# Designing a minibinder for an NTF2 family protein

How does a small protein grip a site that is both oily and polar? The target, a nuclear transport factor 2 family protein from Actinomycetes, mixes aromatic and aliphatic side chains with histidines and arginines, beside proline-rich loops. A binder has to cover the hydrocarbon without leaving polar groups buried and unpaired.

Target sequence: MAVSHTAVAGAAGTSVPAEVYLAVQRFYAHQMFLLDEGRVEEWTDTFTEDGVYRSNSLPAPVRGRRTICAETLVNYEKRVSAGVVHRHVVTMLSVTPGPDAGTYLARSYVLVVSTPRGEQSQAWAQTVCQDVLERRADGAGDEDGWLVRERSVHLDRLGPSLPPPGA

Starting binder, 86 residues: MIEALVEALHDVFPDIPKDDLRELVERAAEEFDGVDEDDQYAFVVQLVRDLARENGLDPSDPEIAERLEERARHLYAYFSGDFEFF

Here is the predicted structure of the unmutated complex.
Amino acid sequence: MAVSHTAVAGAAGTSVPAEVYLAVQRFYAHQMFLLDEGRVEEWTDTFTEDGVYRSNSLPAPVRGRRTICAETLVNYEKRVSAGVVHRHVVTMLSVTPGPDAGTYLARSYVLVVSTPRGEQSQAWAQTVCQDVLERRADGAGDEDGWLVRERSVHLDRLGPSLPPPGA
Amino acid sequence: MIEALVEALHDVFPDIPKDDLRELVERAAEEFDGVDEDDQYAFVVQLVRDLARENGLDPSDPEIAERLEERARHLYAYFSGDFEFF
């Protein structure tokens, strides 16, 4: 009885039940809606208190919900001031069991679409996003208990051999 | 973000005080705004290469060049606002 679920949890790369996959997809739709509509504090609440945000666009990881919020507000306010709308489109979602009980690895492509007021929408960035998610049963997290423990974002234009911008 | 950039520069240039690096970054950011968009990345690359030469680092050394290129990418992203949290 107590043995089989632990062994399954340790088998990285296996699929998750369809219910888990759909719950993660629902979470990301909500999470990106929060951000895209400027609800930055609510978006930040989707991270664990000591959550970590990494990106190849940053010189160092940003640690902690409070700091993630502060940095994100600065980004958002700059865009609003410039009259530019960004939308985050999460695609190609893959979810597998994480290394710890109650955690999951979520990988996706996130396309950032930028629309300056009165202009055509353009692909601003194509990214690979890789999250460690917690599913909490203690009332923390979203309606389904999801929190992001760690997010790693790779912007394709900034890879190891990134060409100069403006090409 | 600027403090992380200063720390990353100091890792390459430990003999330059962090306060001097911060002032350099702030002044470079102002100058960057006046550079034609097509030349902005080259401006940042030249900035870090000049700093290397002034401090006894050979920018043509492959290991040095790699470290300089990394800092140039981050400085460019900061100066141009070419980054986003999501």
């Amino acid at each position: 009885m107590a043995v089989s679920h632990t062994a399954v949890a340790g088998a990285a790369g296996t699929s998750v039940p369809a219910e888990v996959y759909l719950a993660v997809q629902r979470f990301y739709a909500h999470q990106m809606f929060l951000l895209d509509e400027g609800r930055v504090e609510e978006w930040t609440d989707t991270f664990t208190e000591d959550g970590v945000y990494r990106s190849n666009s940053l010189p160092a990881p940003v640690r902690g919900r409070r700091t993630i919020c502060a940095e994100t507000l600065v980004n958002y306010e700059k865009r609003v001031s410039a009259g530019v709308v960004h939308r985050h489109v999460v695609t190609m979602l893959s979810v597998t069991p994480g290394p710890d009980a109650g955690t999951y690895l979520a990988r996706s492509y996130v396309l950032v679409v930028s629309t300056p007021r009165g202009e055509q929408s353009q692909a601003w960035a194509q990214t690979v996003c890789q999250d460690v998610l917690e599913r909490r049963a203690d009332g923390a997290g979203d309606e389904d208990g999801w929190l992001v423990r760690e997010r790693s974002v790779h912007l394709d234009r900034l890879g190891p051999s990134l060409p100069p911008p403006g090409a | 973000m600027i403090e992380a950039l200063v720390e990353a520069l100091h890792d390459v240039f430990p003999d330059i005080p962090k306060d001097d690096l911060r002032e350099l970054v702030e002044r470079a950011a102002e100058e960057f705004d006046g550079v034609d968009e097509d030349d902005q990345y080259a401006f940042v690359v030249q900035l870090v290469r000049d700093l290397a030469r002034e401090n006894g680092l050979d920018p043509s050394d492959p290991e040095i060049a790699e470290r300089l290129e990394e800092r140039a990418r981050h400085l460019y992203a900061y100066f141009s606002g070419d980054f986003e949290f999501f």

Every structure here is a prediction, and each effect on binding is judged by computer rather than measured. Each candidate makes a few swaps in the working design, the best so far, and is compared with it.

## The first helix and the C-terminal tail

What do A4L/L5M, two swaps in the binder's first helix, do? They are predicted to boost binding, and both enter the working design. Binder A4 rested on target P59, whereas the longer leucine brushes the whole loop from L58 to V62. Binder M5 keeps the old contact with target P59, and A8 replaces M1 against that proline. Broader nonpolar cover of the loop may be the benefit.

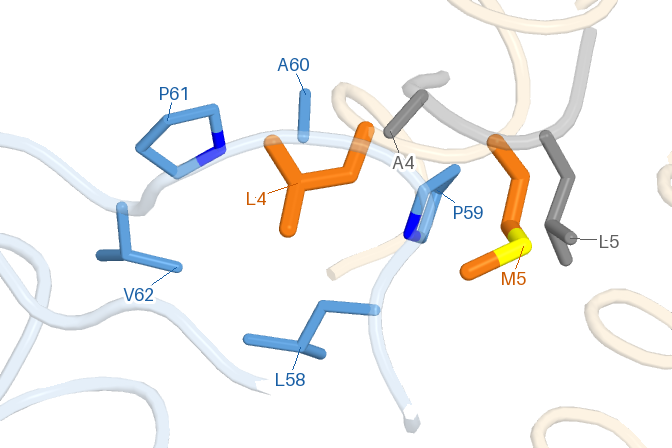
A4L/L5M beside target L58 to V62, with old side chains in gray, new ones in orange and target residues in blue. Throughout, dashed lines are the polar contacts of just the one model drawn; some don't hold up in repeat predictions, and the text doesn't count them.

How does H74Y/E84T/F85Y fare, with one swap in the fourth helix and two in the tail? It ranks worse. Binder E84 formed a salt bridge with target R79 and hydrogen bonds with H86 and H88, while the short, neutral threonine only touches W124. Both new tyrosines also give up a target contact, S57 for Y74 and L58 for Y85. The lost polar network is a likely cost, though the swaps cannot be separated.

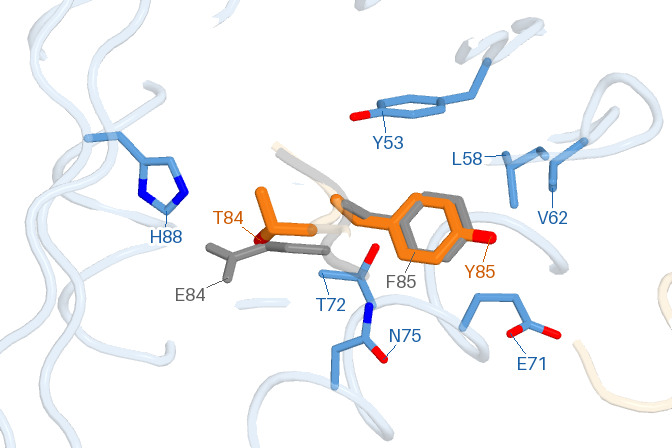
F85Y and E84T with target Y53, L58, E71, N75 and H88.

What if three aromatic residues change through Y78V/F83W/F85I? Predicted affinity rises, and all three are carried forward. Binder Y78 had no steady partner, but valine meets target P59. The larger ring of W83 adds target L58 to the existing contact with N75. I85 keeps target Y53, L58 and E71, and trades V62, T72 and N75 for W43. The hydrophobic groups seem to fit better as a set.

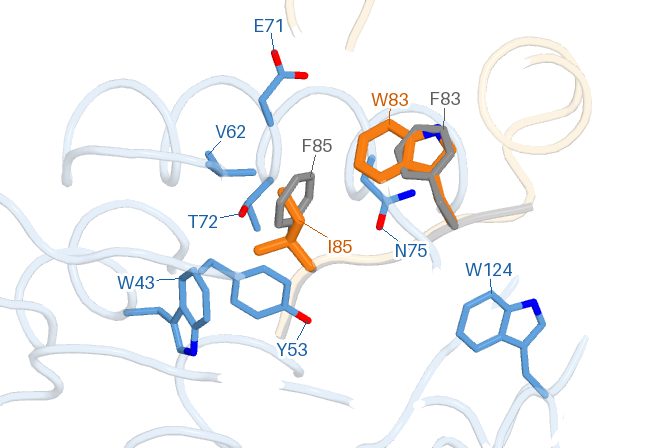
F85I and F83W with target W43, Y53, E71, N75 and W124.

## The pocket around the last residue

Where does M5I/E84Y/I85K/F86L lead, replacing the last three residues and one in the first helix? The candidate ranks far worse, and the model cannot place it reliably. Binder F86 had sat in a pocket of target H88, V110, V112, T127 and V153. Shrinking it, removing the acid at 84 and putting a charge where I85 met target W43 and Y53 could each contribute.

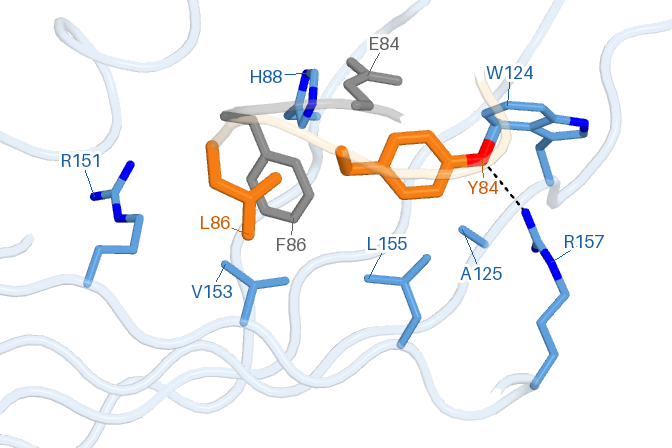
F86L and E84Y with target H88, W124, R151 and V153.

What about V78Y/I85F/F86N, which restores two original residues and makes the last one polar? Predicted affinity falls steeply. Binder N86 keeps the backbone hydrogen bonds to target Y53 and R151 and adds hydrogen bonds to H88 and T127, but no longer reaches V112. Binder Y78 loses target P59, while F85 exchanges W43 for T72 and N75. A small amide is probably a poor substitute for a ring among valines, even when it finds partners.

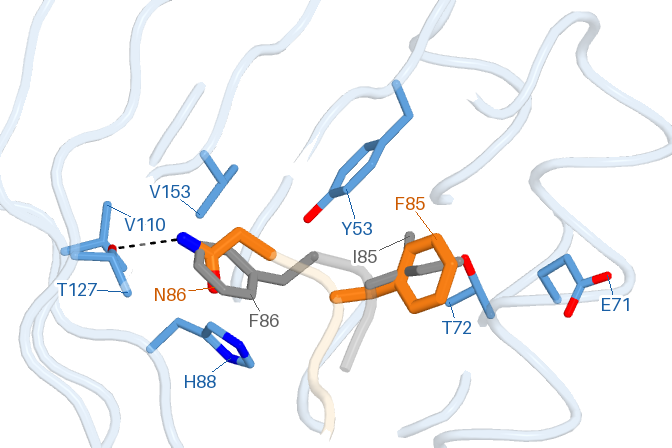
F86N and I85F with target Y53, H88, V110, T127 and V153.

How does the chemically conservative set K18R/F79L/W83Y/F86I do? It is predicted to diminish binding. Binder positions 18 and 79 have no steady target contact before or after, and Y83 keeps the tryptophan's partners. I86, however, loses target V112 and T127, and its neighbor I85 shifts off W43 and L58. Isoleucine is oily but may leave the pocket underfilled.

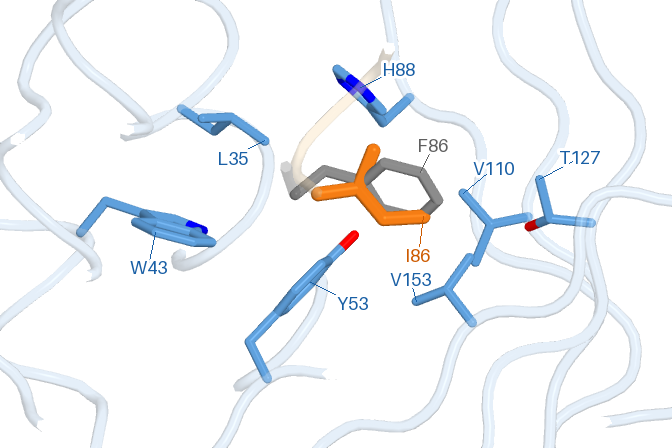
F86I with target Y53, H88, V110, T127 and V153.

And D82A/F86Y, which removes an acid from the tail and adds a hydroxyl to the terminal ring? This pair ranks worse. Binder Y86 reaches target M32 and C129 and hydrogen-bonds to T127, though it leaves V112. A82 cannot make the aspartate's salt bridge with target R157 or its hydrogen bond with W124. Either that loss or the cost of burying a hydroxyl could outweigh the added contacts.

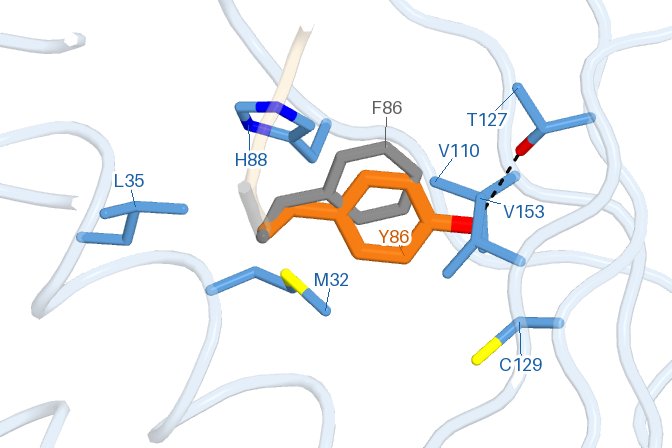
D82A's companion swap, F86Y, with target M32, H88, T127 and C129.

## The helical body

What happens with A8G/V12F/L57F/P59V, in the binder's first helix and one of its own loops? Predicted affinity rises, and the working design takes all four. G8 only grazes target P59 and A60, where alanine had rested on P59, and the other three positions have no steady target contact before or after. Elsewhere, binder E7 meets target A60, and H74 gains S57 and a hydrogen bond to the backbone of N56. The body may have settled differently against this loop, but the swapped residues' own contacts do not explain the gain.

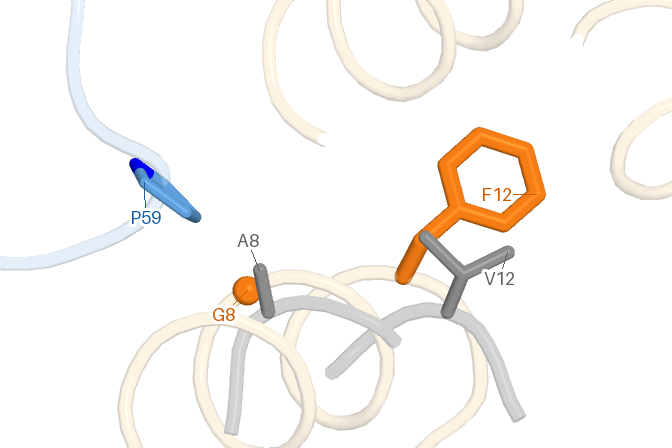
A8G and V12F with target P59.

## The tail and its neighbors

What follows from R73N/E84R, which removes an arginine from the fourth helix and places one in the tail? Predicted affinity drops sharply. Binder position 73 has no steady partner in either form. R84 hydrogen-bonds to target N75 and H86, but loses the bond to H88 and sets a positive charge beside R79. Turning a salt bridge into repulsion is the likeliest cause.

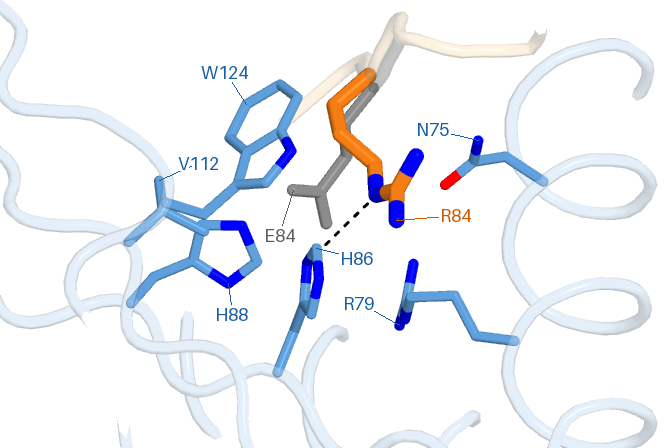
E84R with target N75, R79, H86, H88 and W124.

How about M5F/G81F/D82S, with two new rings and one less acid? The candidate ranks far worse. Binder F5 sits more fully on target P59 than methionine did, and F81 finds K78. Yet S82 trades the hydrogen bond with target W124 for a backbone bond with R157, while binder V78 and E7 come off the target loop. Replacing glycine may also restrict how the tail can turn.

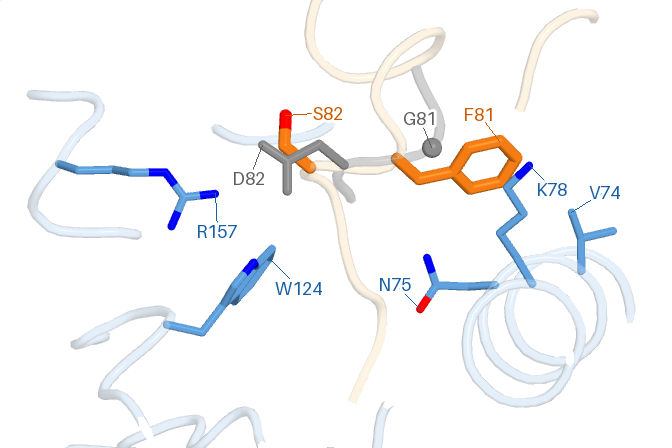
D82S and G81F with target K78, W124 and R157.

What do aliphatic side chains do in the first helix and tail, as in E7I/W83L? They are predicted to diminish binding greatly. Binder I7 touches target A60 just as glutamate did. L83 holds on to target N75 but loses L58, suggesting that a broad ring spans this gap better. The contact change is modest for so large a fall.

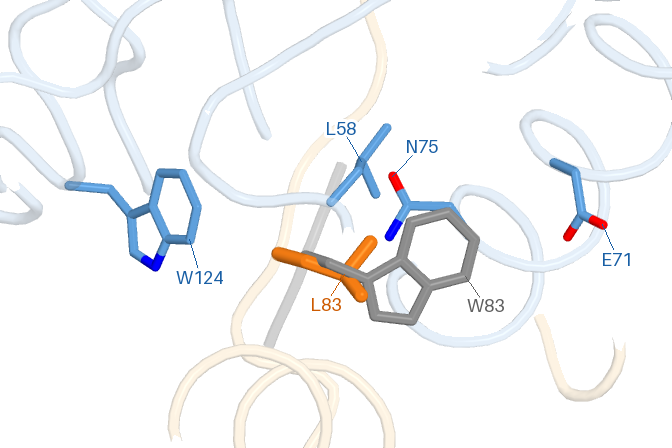
W83L with target L58, E71, N75 and W124.

Does G8L/W83I, at nearby and identical positions respectively, behave the same way or differently? It too ranks far worse, and no dependable complex emerges. Binder position 83 again lacks the ring that lay on target L58 and N75. Leucine at 8 might also crowd target P59 and A60, so neither swap can take the blame alone.

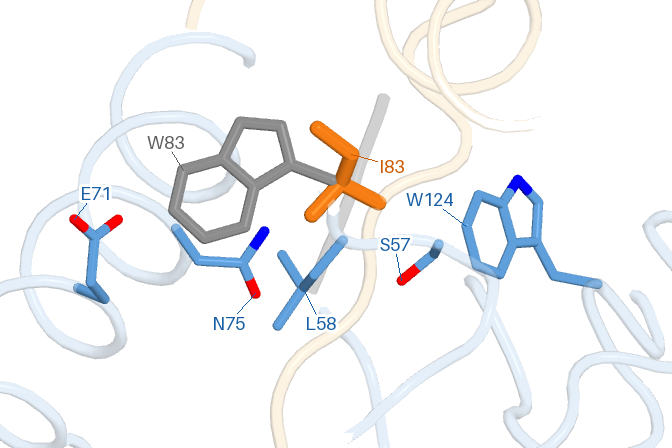
W83I with target S57, L58, E71 and N75.

What comes of shrinking one tail residue and enlarging the next with I85V/F86W? Predicted affinity is about unchanged, and the working design stays. Binder W86 keeps the phenylalanine's packing partners and adds target M32, C129 and R151, but loses the backbone hydrogen bond to Y53. V85 still touches target Y53 and gains a backbone bond to T72, while losing W43 and E71. The pocket appears to have room for tryptophan, and gains and losses may cancel.

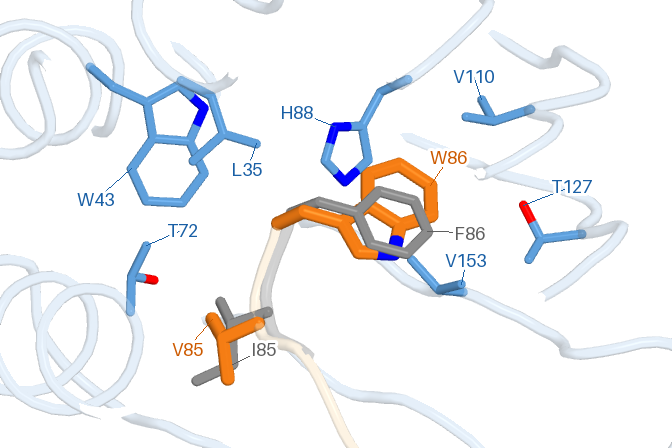
F86W and I85V with target W43, T72, H88, V110 and V153.

How does L4I/V78R/D82N/E84K fare, changing two hydrophobic residues and both tail acids? It ranks far worse, with the binder's position left uncertain. Before the swaps, binder L4 and V78 covered target P59, D82 bonded to W124, and E84 paired with R79. Lysine would presumably repel that arginine, though any of the four could matter.

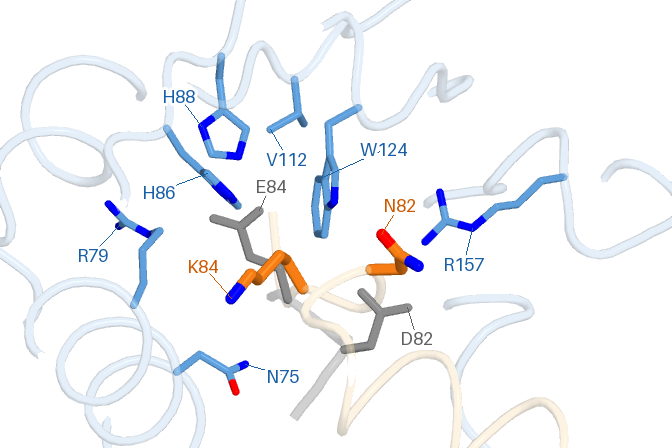
E84K and D82N with target R79, H86, H88, W124 and R157.

What about M5D/F86L, one swap at each end of the chain? Predicted affinity falls a long way, again without a trustworthy placement. Binder M5 only skimmed target P59, but an aspartate there could disturb the binder's own helix packing. Leucine at 86 lacks the flat ring that lay among the target's valines. It has now appeared twice with this outcome, though never alone.

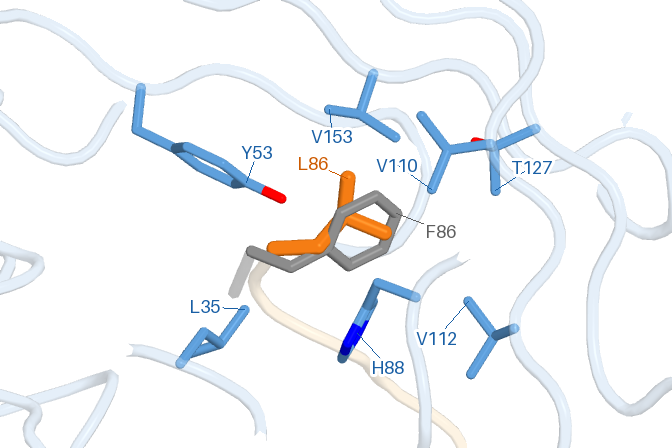
F86L with target Y53, H88, V110, V112 and V153.

## The edges of the site

What is the effect of E7Q/D82E, neutralizing one acid and lengthening another? The pair ranks worse. Binder Q7 keeps the contact with target A60. E82 loses the hydrogen bond to target W124 and only skirts that residue and R157, although binder E66 and E70 gain contacts at L162. The aspartate's reach may matter as well as its charge.

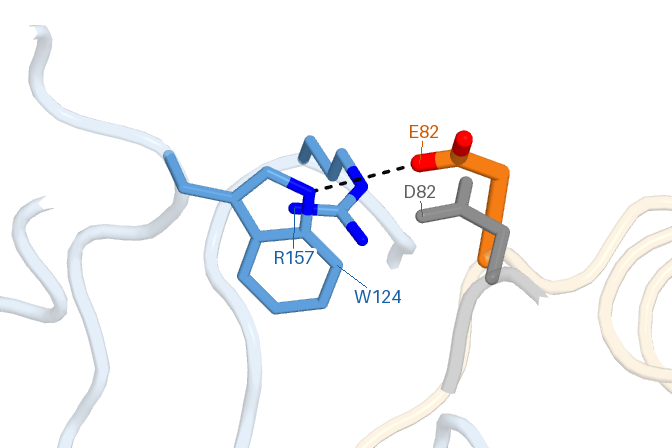
D82E with target W124 and R157.

And what of E7Q/Q40R, the same first swap paired with one in the third helix? This combination is predicted to boost binding, and both swaps are kept. Binder Q7 still touches target A60, and position 40 has no steady partner as glutamine or arginine. Binder F12, F57 and I64 now gather around target P165, a shift that the swaps' own contacts do not explain. Since E7Q appears in both candidates, D82E is the likelier cause of the previous decline.

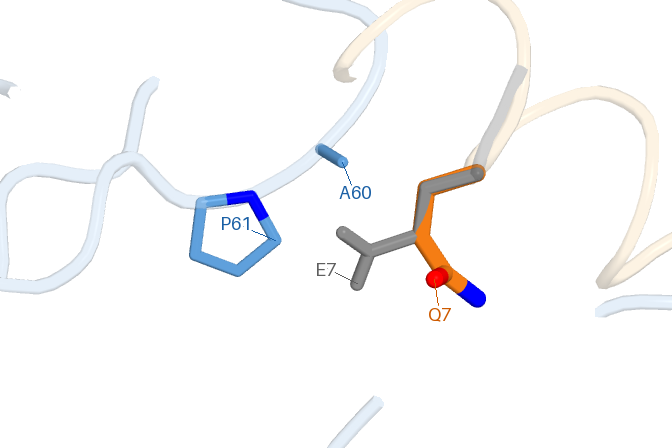
E7Q with target A60 and P61.

## What the site asks of a binder

That last candidate is the best overall and ranks far better than the start, with a confidently predicted interface. It carries A4L/L5M, Y78V/F83W/F85I, A8G/V12F/L57F/P59V and E7Q/Q40R.

Final binder: MIELMVQGLHDFFPDIPKDDLRELVERAAEEFDGVDEDDRYAFVVQLVRDLARENGFDVSDPEIAERLEERARHLYAVFSGDWEIF

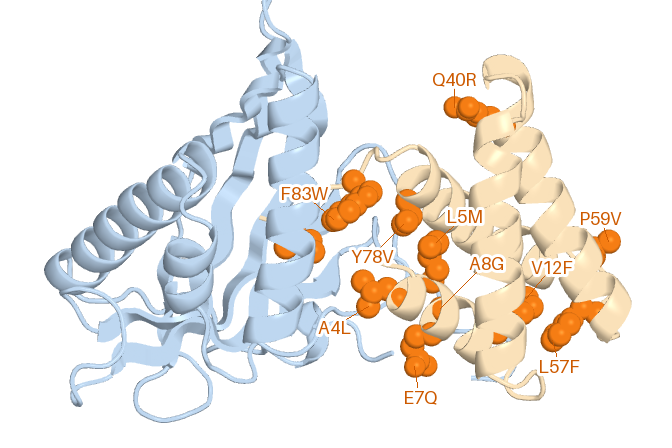
The whole final complex, with the target in pale blue, the binder in pale orange and side chains that differ from the start as orange spheres.

The predictions favor a tail that alternates acidic and hydrophobic side chains. Binder position 86 suits a large nonpolar ring, phenylalanine or possibly tryptophan, against target H88, V110, V112, T127 and V153. Position 84 suits glutamate, paired with target R79, H86 and H88, and position 82 suits aspartate beside W124. Between them, a broad aromatic at 83 lies on target N75, and isoleucine at 85 meets Y53 and E71.

The helical body supplies the rest. Binder L4, H74 and V78 cover the target loop around P59, with a small residue at 8, while F12, F57 and I64 offer a nonpolar surface to target P165.

Most of this evidence comes from combined swaps, so the assignments are inferences. The predictions argue against positive charge at 84, replacing the aspartate at 82, aliphatic side chains at 83, and smaller or polar ones at 86. They also caution against adding contacts at the expense of well-matched polar pairs.